# Mutating a minibinder against PduA

The target is the bacterial microcompartment shell protein PduA from Citrobacter freundii.

Target sequence: MQQEALGMVETKGLTAAIEAADAMVKSANVMLVGYEKIGSGLVTVIVRGDVGAVKAATDAGAAAARNVGEVKAVHVIPRPHTDVEKILPKGIS

Starting binder sequence: DDDEVIDELMEVYNEKSEEAERGRISAEEAARKVMRRVRELIAENGVDDETAELIIRLLRIAVESLLKALR

This is the structural model for those sequences.
């Protein structure tokens, strides 16, 4: 399994989250890996894939979710590739 | 409640995805097992039709992404 970035789109409500997830997986080569509900109706859907795919997915997902509801946050966590991790000690603090 | 149903279903999805990635089951078998569990939990928890439709849609999207990744 390759090193992967994470993409996150946080919406108000499950319906917008589902629209975001649908657009993310259809628009880029990403895999849905998470769903987190924080409370107050806030839902975050999480995908993984190459950093470029994840960035494209979160852009498309947020746009789709905004058509049906409110997007509260978008976040991308790029992960170091294996070669970068060999140069750095345990991640960057 | 409905949040707990979705949380459990995402756990099942992640477990079956990992099994498929390791080659223990096929991606198609993982998808079938996930969707079977979706139907079971919806019935067991008395999830109303509108919420059930949303849950089914979410897990179908997840399963489709798994099939795409592993085919």
């Amino acid at each position: 399994m390759q090193q992967e970035a994470l993409g996150m789109v946080e919406t108000k409500g499950l319906t917008a989250a589902i629209e975001a997830a649908d657009a993310m997986v259809k628009s880029a080569n990403v895999m849905l890996v998470g769903y987190e509900k924080i409370g107050s109706g806030l839902v975050t859907v999480i995908v993984r894939g190459d950093v470029g795919a994840v960035k494209a997915a979160t852009d498309a997902g947020a746009a789709a979710a905004r058509n049906v509801g409110e997007v509260k946050a978008v976040h991308v966590i790029p992960r170091p590739h294996t070669d970068v991790e060999k140069i750095l000690p345990k991640g960057i603090s | 409640d409905d949040d707990e149903v979705i949380d459990e279903l995402m756990e099942v999805y992640n477990e079956k995805s990992e099994e498929a990635e390791r080659g223990r089951i096929s991606a198609e078998e993982a998808a079938r097992k996930v969707m079977r569990r979706v139907r079971e939990l919806i019935a067991e928890n008395g999830v109303d039709d509108e919420t059930a439709e949303l849950i089914i849609r979410l897990l179908r999207i997840a399963v489709e992404s798994l099939l795409k990744a592993l085919r």

Every structure and binding outcome here is a computed prediction, and nothing has been measured.

## L54Q

What happens when Leu54, in helix 3 of the binder, becomes a polar glutamine?

Result: The mutant scores level with the starting design, which remains the reference, the best design so far. Gln54 keeps the leucine's packing against target Leu14 and Ile18 and adds a hydrogen bond to target Thr15. Neither this bond nor new contacts from binder Met10 and Glu11 bring a net gain.

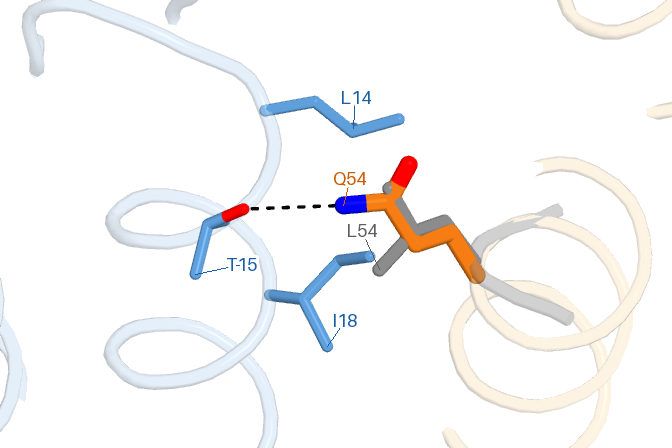
L54Q beside target Leu14, Thr15 and Ile18, with the old side chain gray, the new one orange and target residues blue. Dashes in these pictures mark polar contacts in a single prediction; only those that persist from model to model count as bonds in the text.

## L54F

How does an aromatic ring fare at the same binder position?

Result: L54F underperforms in silico and is dropped. Phe54 still meets target Leu14 and Ile18 and also reaches Tyr35. However, binder Met10 loses that tyrosine, binder Arg57 loses its salt bridge to target Asp22, and binder Glu64 sits near the like charge of Asp22. The ring may fit only by disturbing its surroundings.

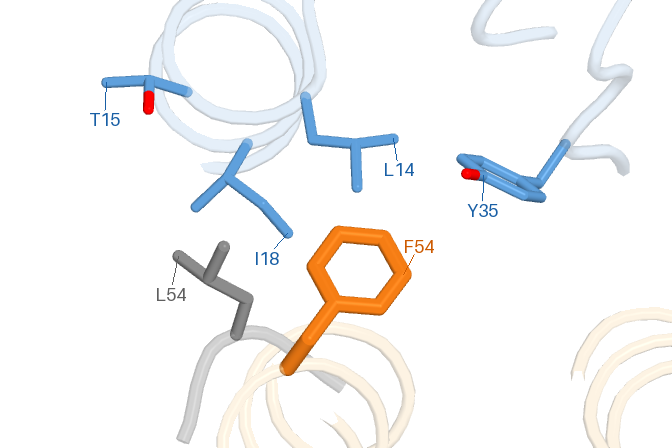
L54F with target Leu14, Thr15, Ile18 and Tyr35.

## Y13S

What follows when Tyr13, in binder helix 1, shrinks to serine?

Result: By the model, this mutant is far less likely to bind, so Tyr13 stays. The tyrosine lies against target Leu32 and hydrogen-bonds to its backbone. With serine, the binder cannot be placed reliably on the target. Serine also has a hydroxyl, but is probably too short to supply either interaction.

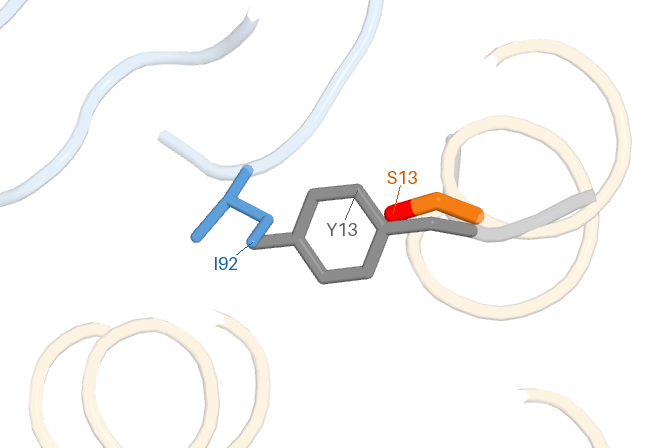
Y13S with target Ile92, the old binder superimposed on the new pose.

## L66W/K68Y

What do aromatic residues do in place of Leu66 and Lys68 in binder helix 3?

Result: The modelled interface deteriorates sharply, and the pair is discarded. Trp66 touches target Met31 as leucine does, but Tyr68 finds no stable partner, whereas lysine hydrogen-bonds to the backbone of target Val25 and Ala28. Binder Ser65 also loses contact with Met31. The missing hydrogen bonds are a plausible cause, although neither mutation is tested alone.

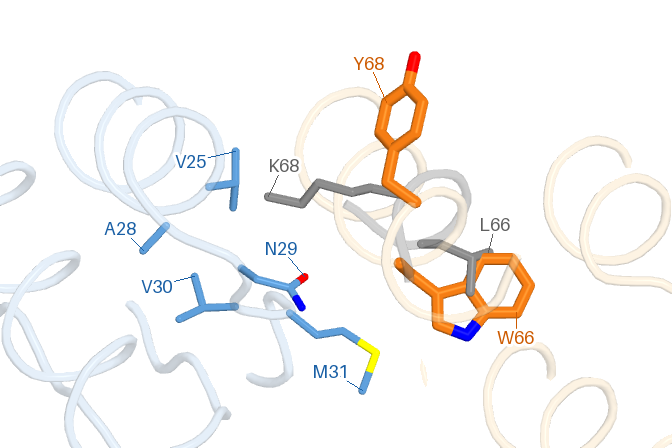
L66W/K68Y with target Val25, Ala28, Asn29, Val30 and Met31.

## N14L

What is the effect of replacing polar Asn14 in binder helix 1 with leucine?

Result: The mutant scores above the reference and takes its place. Asn14 only grazes target Val33, while leucine settles against it. Covering this nonpolar strand residue with another nonpolar side chain probably accounts for the gain.

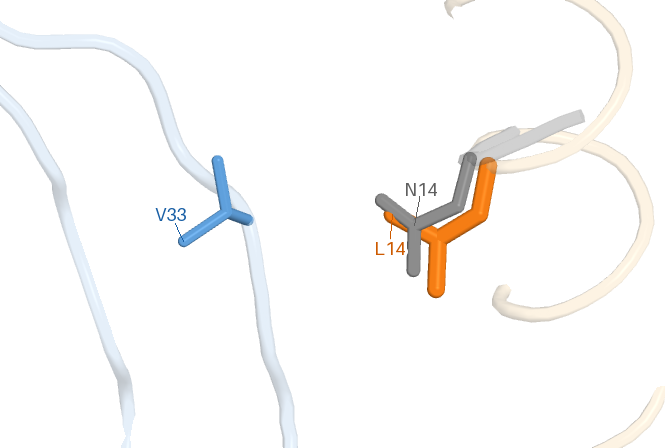
N14L beside target Val33.

## D3R

Does reversing the charge of Asp3, at the start of binder helix 1, matter?

Result: D3R is expected to hurt and is not kept. Both side chains rest against target Lys37, but arginine brings a positive charge to a positive neighbour, which may be the problem. The salt bridge between binder Arg57 and target Asp22 also disappears.

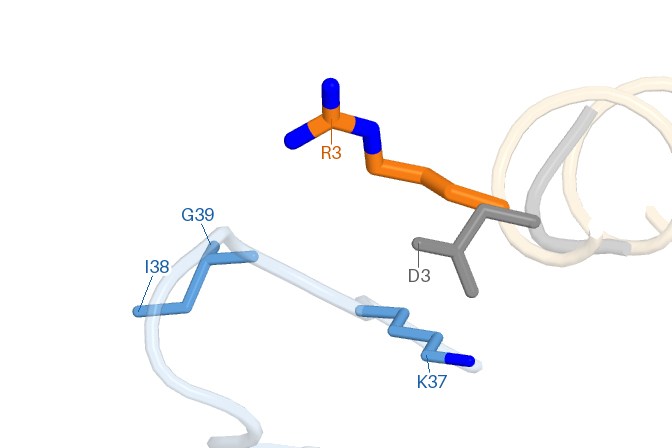
D3R with target Lys37, Ile38 and Gly39.

## I6M

How does flexible methionine compare with branched Ile6 in binder helix 1?

Result: The two perform alike in silico, and Ile6 stays. Met6 keeps the contact with target Tyr35 and extends to target Leu14. Binder Asp7 gains a hydrogen bond to Tyr35, while binder Arg57 loses its salt bridge to target Asp22. Gains and losses may cancel.

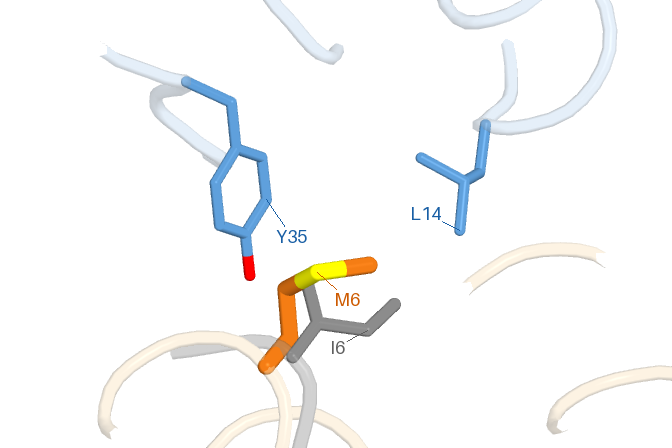
I6M with target Leu14 and Tyr35.

## I61R

What happens when arginine replaces Ile61 in binder helix 3?

Result: This mutant scores below the reference and is set aside. Ile61 fits against target Ala21, Asp22 and Val25. Arginine forms a salt bridge with Asp22, but gives up Ala21 and comes close to the positive target Lys26. Repulsion and poorer nonpolar packing probably outweigh the new charge pair.

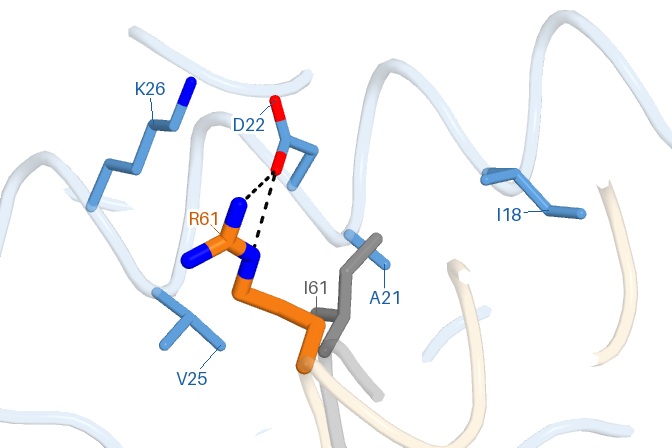
I61R with target Ile18, Ala21, Asp22, Val25 and Lys26.

## L54I

Does it matter if binder Leu54 becomes its isomer, isoleucine?

Result: The modelled interface deteriorates, so leucine is retained. Ile54 touches target Leu14 but no longer Ile18, and binder Glu64 approaches the like-charged target Asp22. Isoleucine branches closer to the backbone, which may give it an unsuitable shape here despite its similar hydrophobicity.

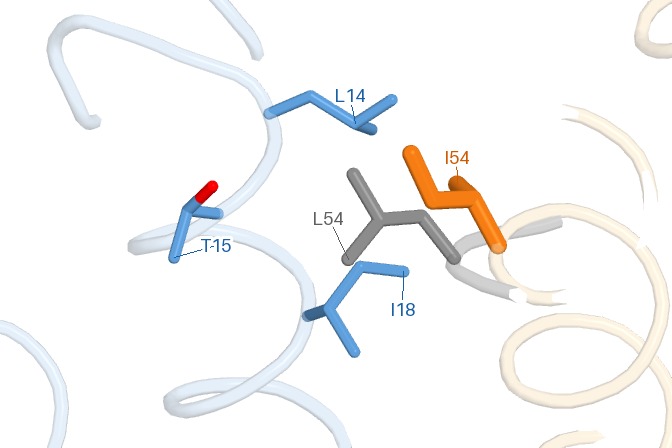
L54I with target Leu14, Thr15 and Ile18.

## L58F

What does phenylalanine do in place of Leu58 in binder helix 3?

Result: L58F is expected to make little difference and is not adopted. The ring keeps the leucine's contacts with target Ile18 and Tyr35 and adds target Ala21 and Leu32. There appears to be room for it, but touching more of the target does not by itself improve a design.

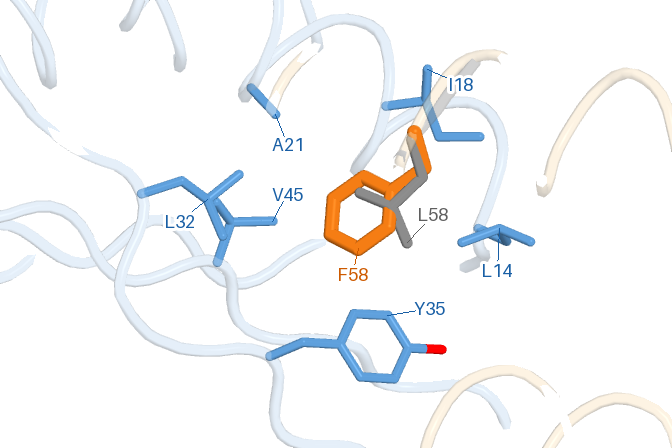
L58F with target Leu14, Ile18, Ala21, Leu32, Tyr35 and Val45.

## E15R

What comes of switching Glu15 in binder helix 1 from negative to positive?

Result: The mutant scores about the same, leaving the reference unchanged. Neither glutamate nor arginine makes lasting contact with the target, which probably explains the indifference to charge. Binder Tyr13 loses its packing against target Leu32 at no evident cost.

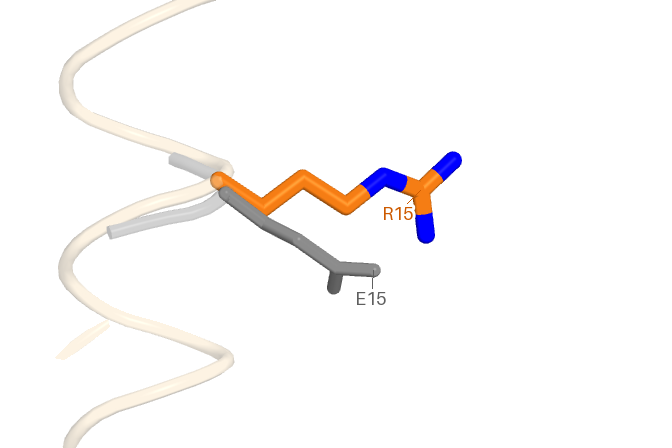
E15R, with no target residue near enough to be drawn.

## M10F

How does the design respond when Met10 in binder helix 1 becomes phenylalanine?

Result: M10F outperforms the reference in silico and is carried forward with N14L. Methionine contacts target Gly34 and Tyr35, whereas the ring spans Leu32, Val33, Gly34 and Tyr35. Glycine has no side chain, so the strand plausibly offers an open surface for a flat ring. The gain comes even though binder Tyr13 stops packing against Leu32.

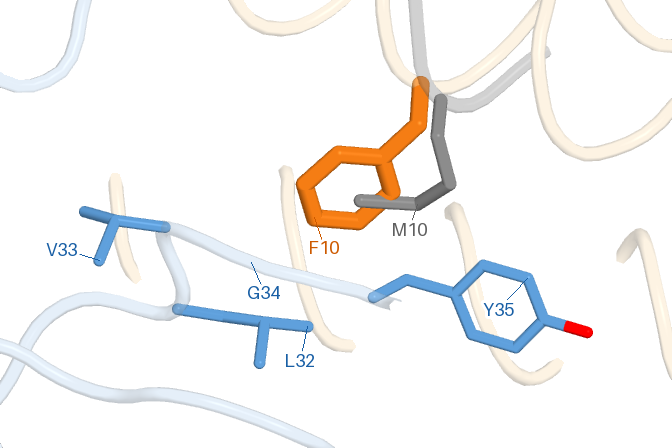
M10F with target Leu32, Val33, Gly34 and Tyr35.

## A62I/S65I

What if the small Ala62 and Ser65 in binder helix 3 both become isoleucine?

Result: The pair scores far below the reference and is rejected. Ala62 sits against target Leu32, while Ser65 touches target Val25 and Met31 and hydrogen-bonds to the Leu32 backbone. The mutant has no dependable predicted placement. Added bulk may hold the surfaces apart, and isoleucine lacks serine's hydroxyl, but the two mutations' effects cannot be separated.

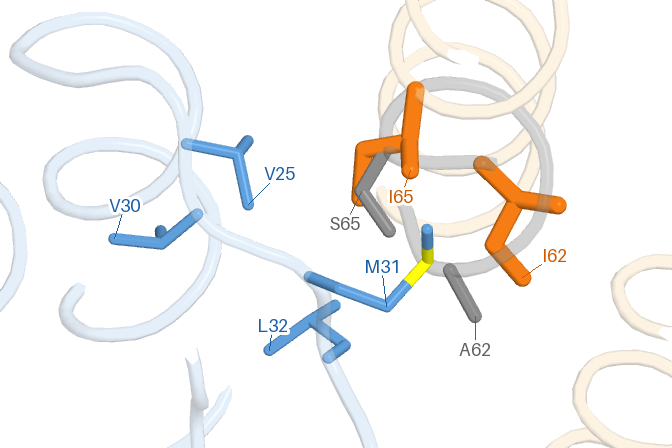
A62I/S65I with target Val25, Val30, Met31 and Leu32.

## L14I

How does isoleucine compare with the leucine now at binder position 14?

Result: By the model, the mutant is about as likely to bind, and leucine stays. Both side chains lie against target Val33. Unlike binder position 54, this site seems to accept either branching pattern.

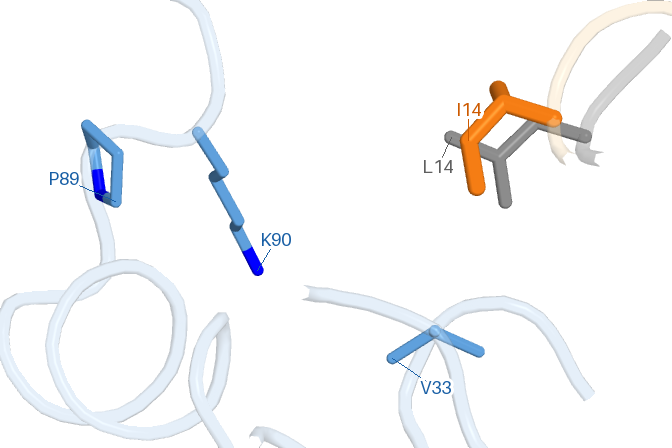
L14I with target Val33, Pro89 and Lys90.

## L14W

What about tryptophan at binder position 14?

Result: L14W underperforms in silico and is dropped. Trp14 trades packing against target Val33 for a hydrogen bond to its backbone, and leans on target Lys90 and Gly91. Binder Glu11 gains a salt bridge to Lys90, but binder Phe10 loses target Leu32, Val33 and Gly34. The large ring seems to disrupt more useful packing than it adds.

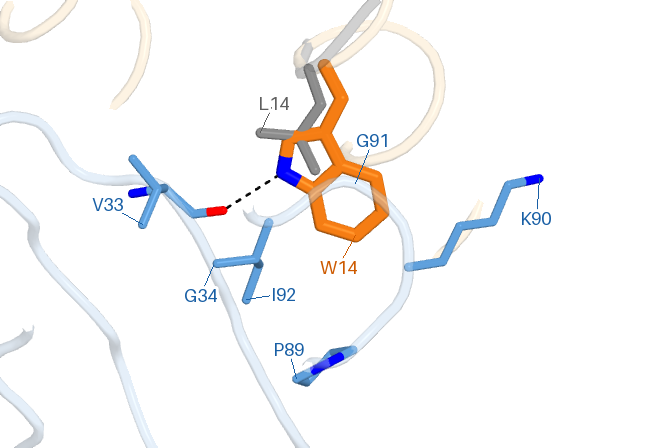
L14W with target Val33, Gly34, Pro89, Lys90, Gly91 and Ile92.

## D7V

What changes when Asp7 in binder helix 1 becomes a nonpolar valine?

Result: The modelled interface holds steady, and the mutation is not kept. Asp7 only brushes target Tyr35, while Val7 meets Ser93 at the end of the target chain. Binder Ala69 gains contact with target Met31 and binder Phe10 loses target Val33, changes that may offset each other.

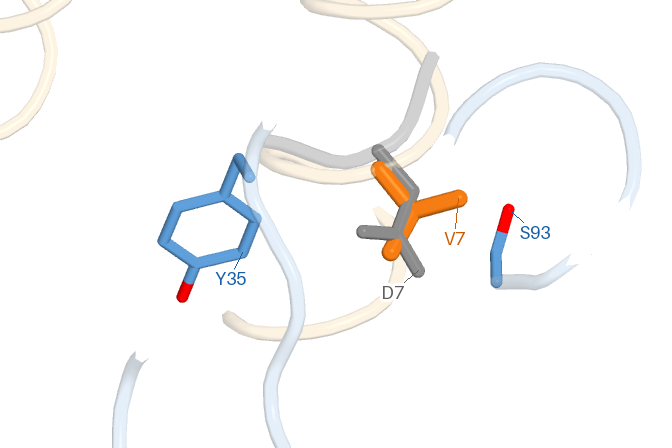
D7V with target Tyr35 and Ser93.

## L14N

With binder Phe10 in place, what does returning position 14 to asparagine do?

Result: The reversal is expected to hurt, so binder Leu14 remains. Asparagine hydrogen-bonds to the backbone of target Val33 but loses the leucine's packing there, and new contacts elsewhere do not compensate. Together with the isoleucine and tryptophan mutants, this suggests that nonpolar contact with Val33 is worth more than a bond to its backbone.

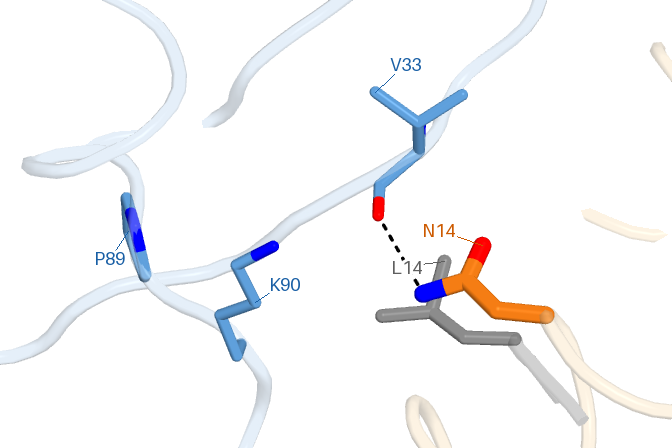
L14N with target Val33, Pro89 and Lys90.

## L58F with Phe10 present

How does phenylalanine at binder position 58 fare now that the reference carries M10F?

Result: It again scores level with the reference, and Leu58 stays. Phe58 retains target Ile18 and Tyr35, this time adding target Leu32 and Val45. In both backgrounds, the wider reach brings no predicted advantage.

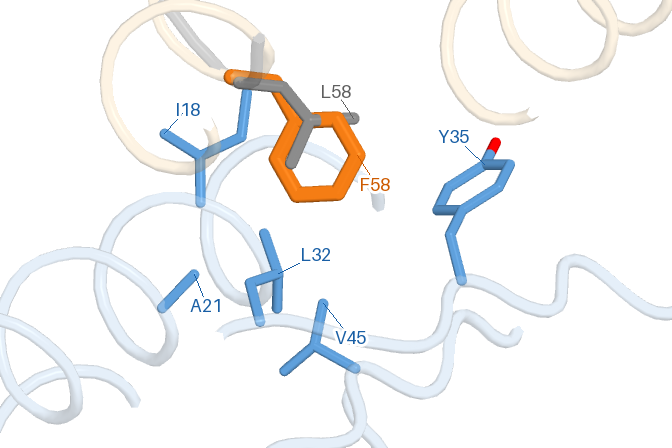
L58F with target Ile18, Ala21, Leu32, Tyr35 and Val45.

## E19Q/L54Q

What happens when binder Glu19 in helix 1 and Leu54 in helix 3 both become glutamine?

Result: The modelled interface improves, and this mutant becomes the reference. Gln54 keeps target Leu14 and Ile18 and adds a hydrogen bond to target Thr15, while binder Tyr13 regains its packing against target Leu32. Binder position 19 has no consistent target partner before or after. L54Q alone is neutral in the starting design and E19Q is never tested alone, so neither can take the credit, and the contacts do not fully explain the gain.

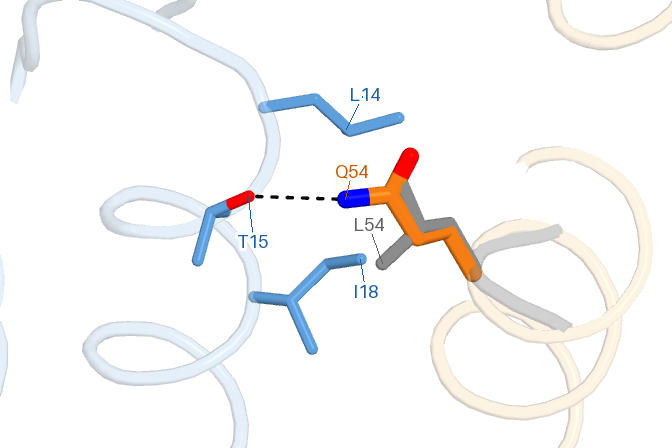
L54Q from the E19Q/L54Q mutant, with target Leu14, Thr15 and Ile18.

## M10F/N14L/E19Q/L54Q

The best design overall carries M10F/N14L/E19Q/L54Q. It scores far above the starting design, and its interface is predicted with confidence.

Final binder sequence: DDDEVIDELFEVYLEKSEQAERGRISAEEAARKVMRRVRELIAENGVDDETAEQIIRLLRIAVESLLKALR

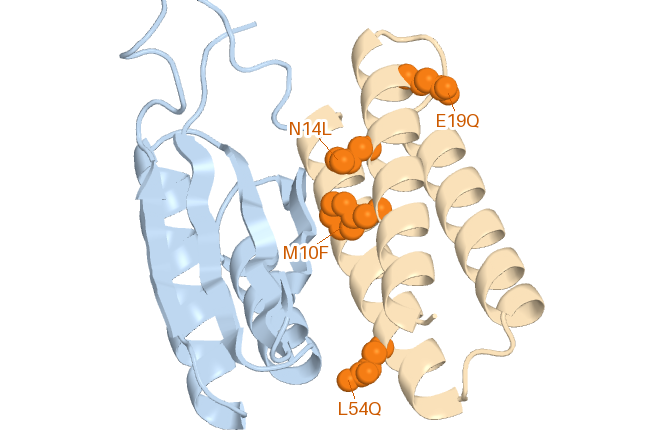
The whole final complex, with the target pale blue, the binder pale orange and the side chains of M10F/N14L/E19Q/L54Q as orange spheres.

## What PduA wants from a binder

The predictions favor nonpolar cover for the target strand from Leu32 to Tyr35. In binder helix 1, that means phenylalanine at position 10 across the strand, leucine or isoleucine at position 14 against target Val33, and tyrosine at position 13 reaching the backbone of target Leu32.

In binder helix 3, they favor isoleucine over arginine at position 61, against target Ala21 and Val25, and accept leucine or phenylalanine at position 58. Position 54 suits leucine or glutamine, both of which touch target Leu14 and Ile18. Small Ala62 and Ser65 are best preserved, as are Leu66 and the backbone-bonding Lys68, though the evidence for these binder residues comes only from paired mutations.

The favored design also pairs opposite charges: binder Asp3 with target Lys37, binder Glu21 with target Arg48, and binder Arg57 with target Glu19 and Asp22. Of these, only position 3 is tested directly.

On the binder, the predictions argue against arginine at positions 3 and 61, both near target lysines, as well as serine at 13, tryptophan or asparagine at 14, and phenylalanine or isoleucine at 54. A new hydrogen bond or salt bridge is not expected to help here when it costs existing nonpolar packing.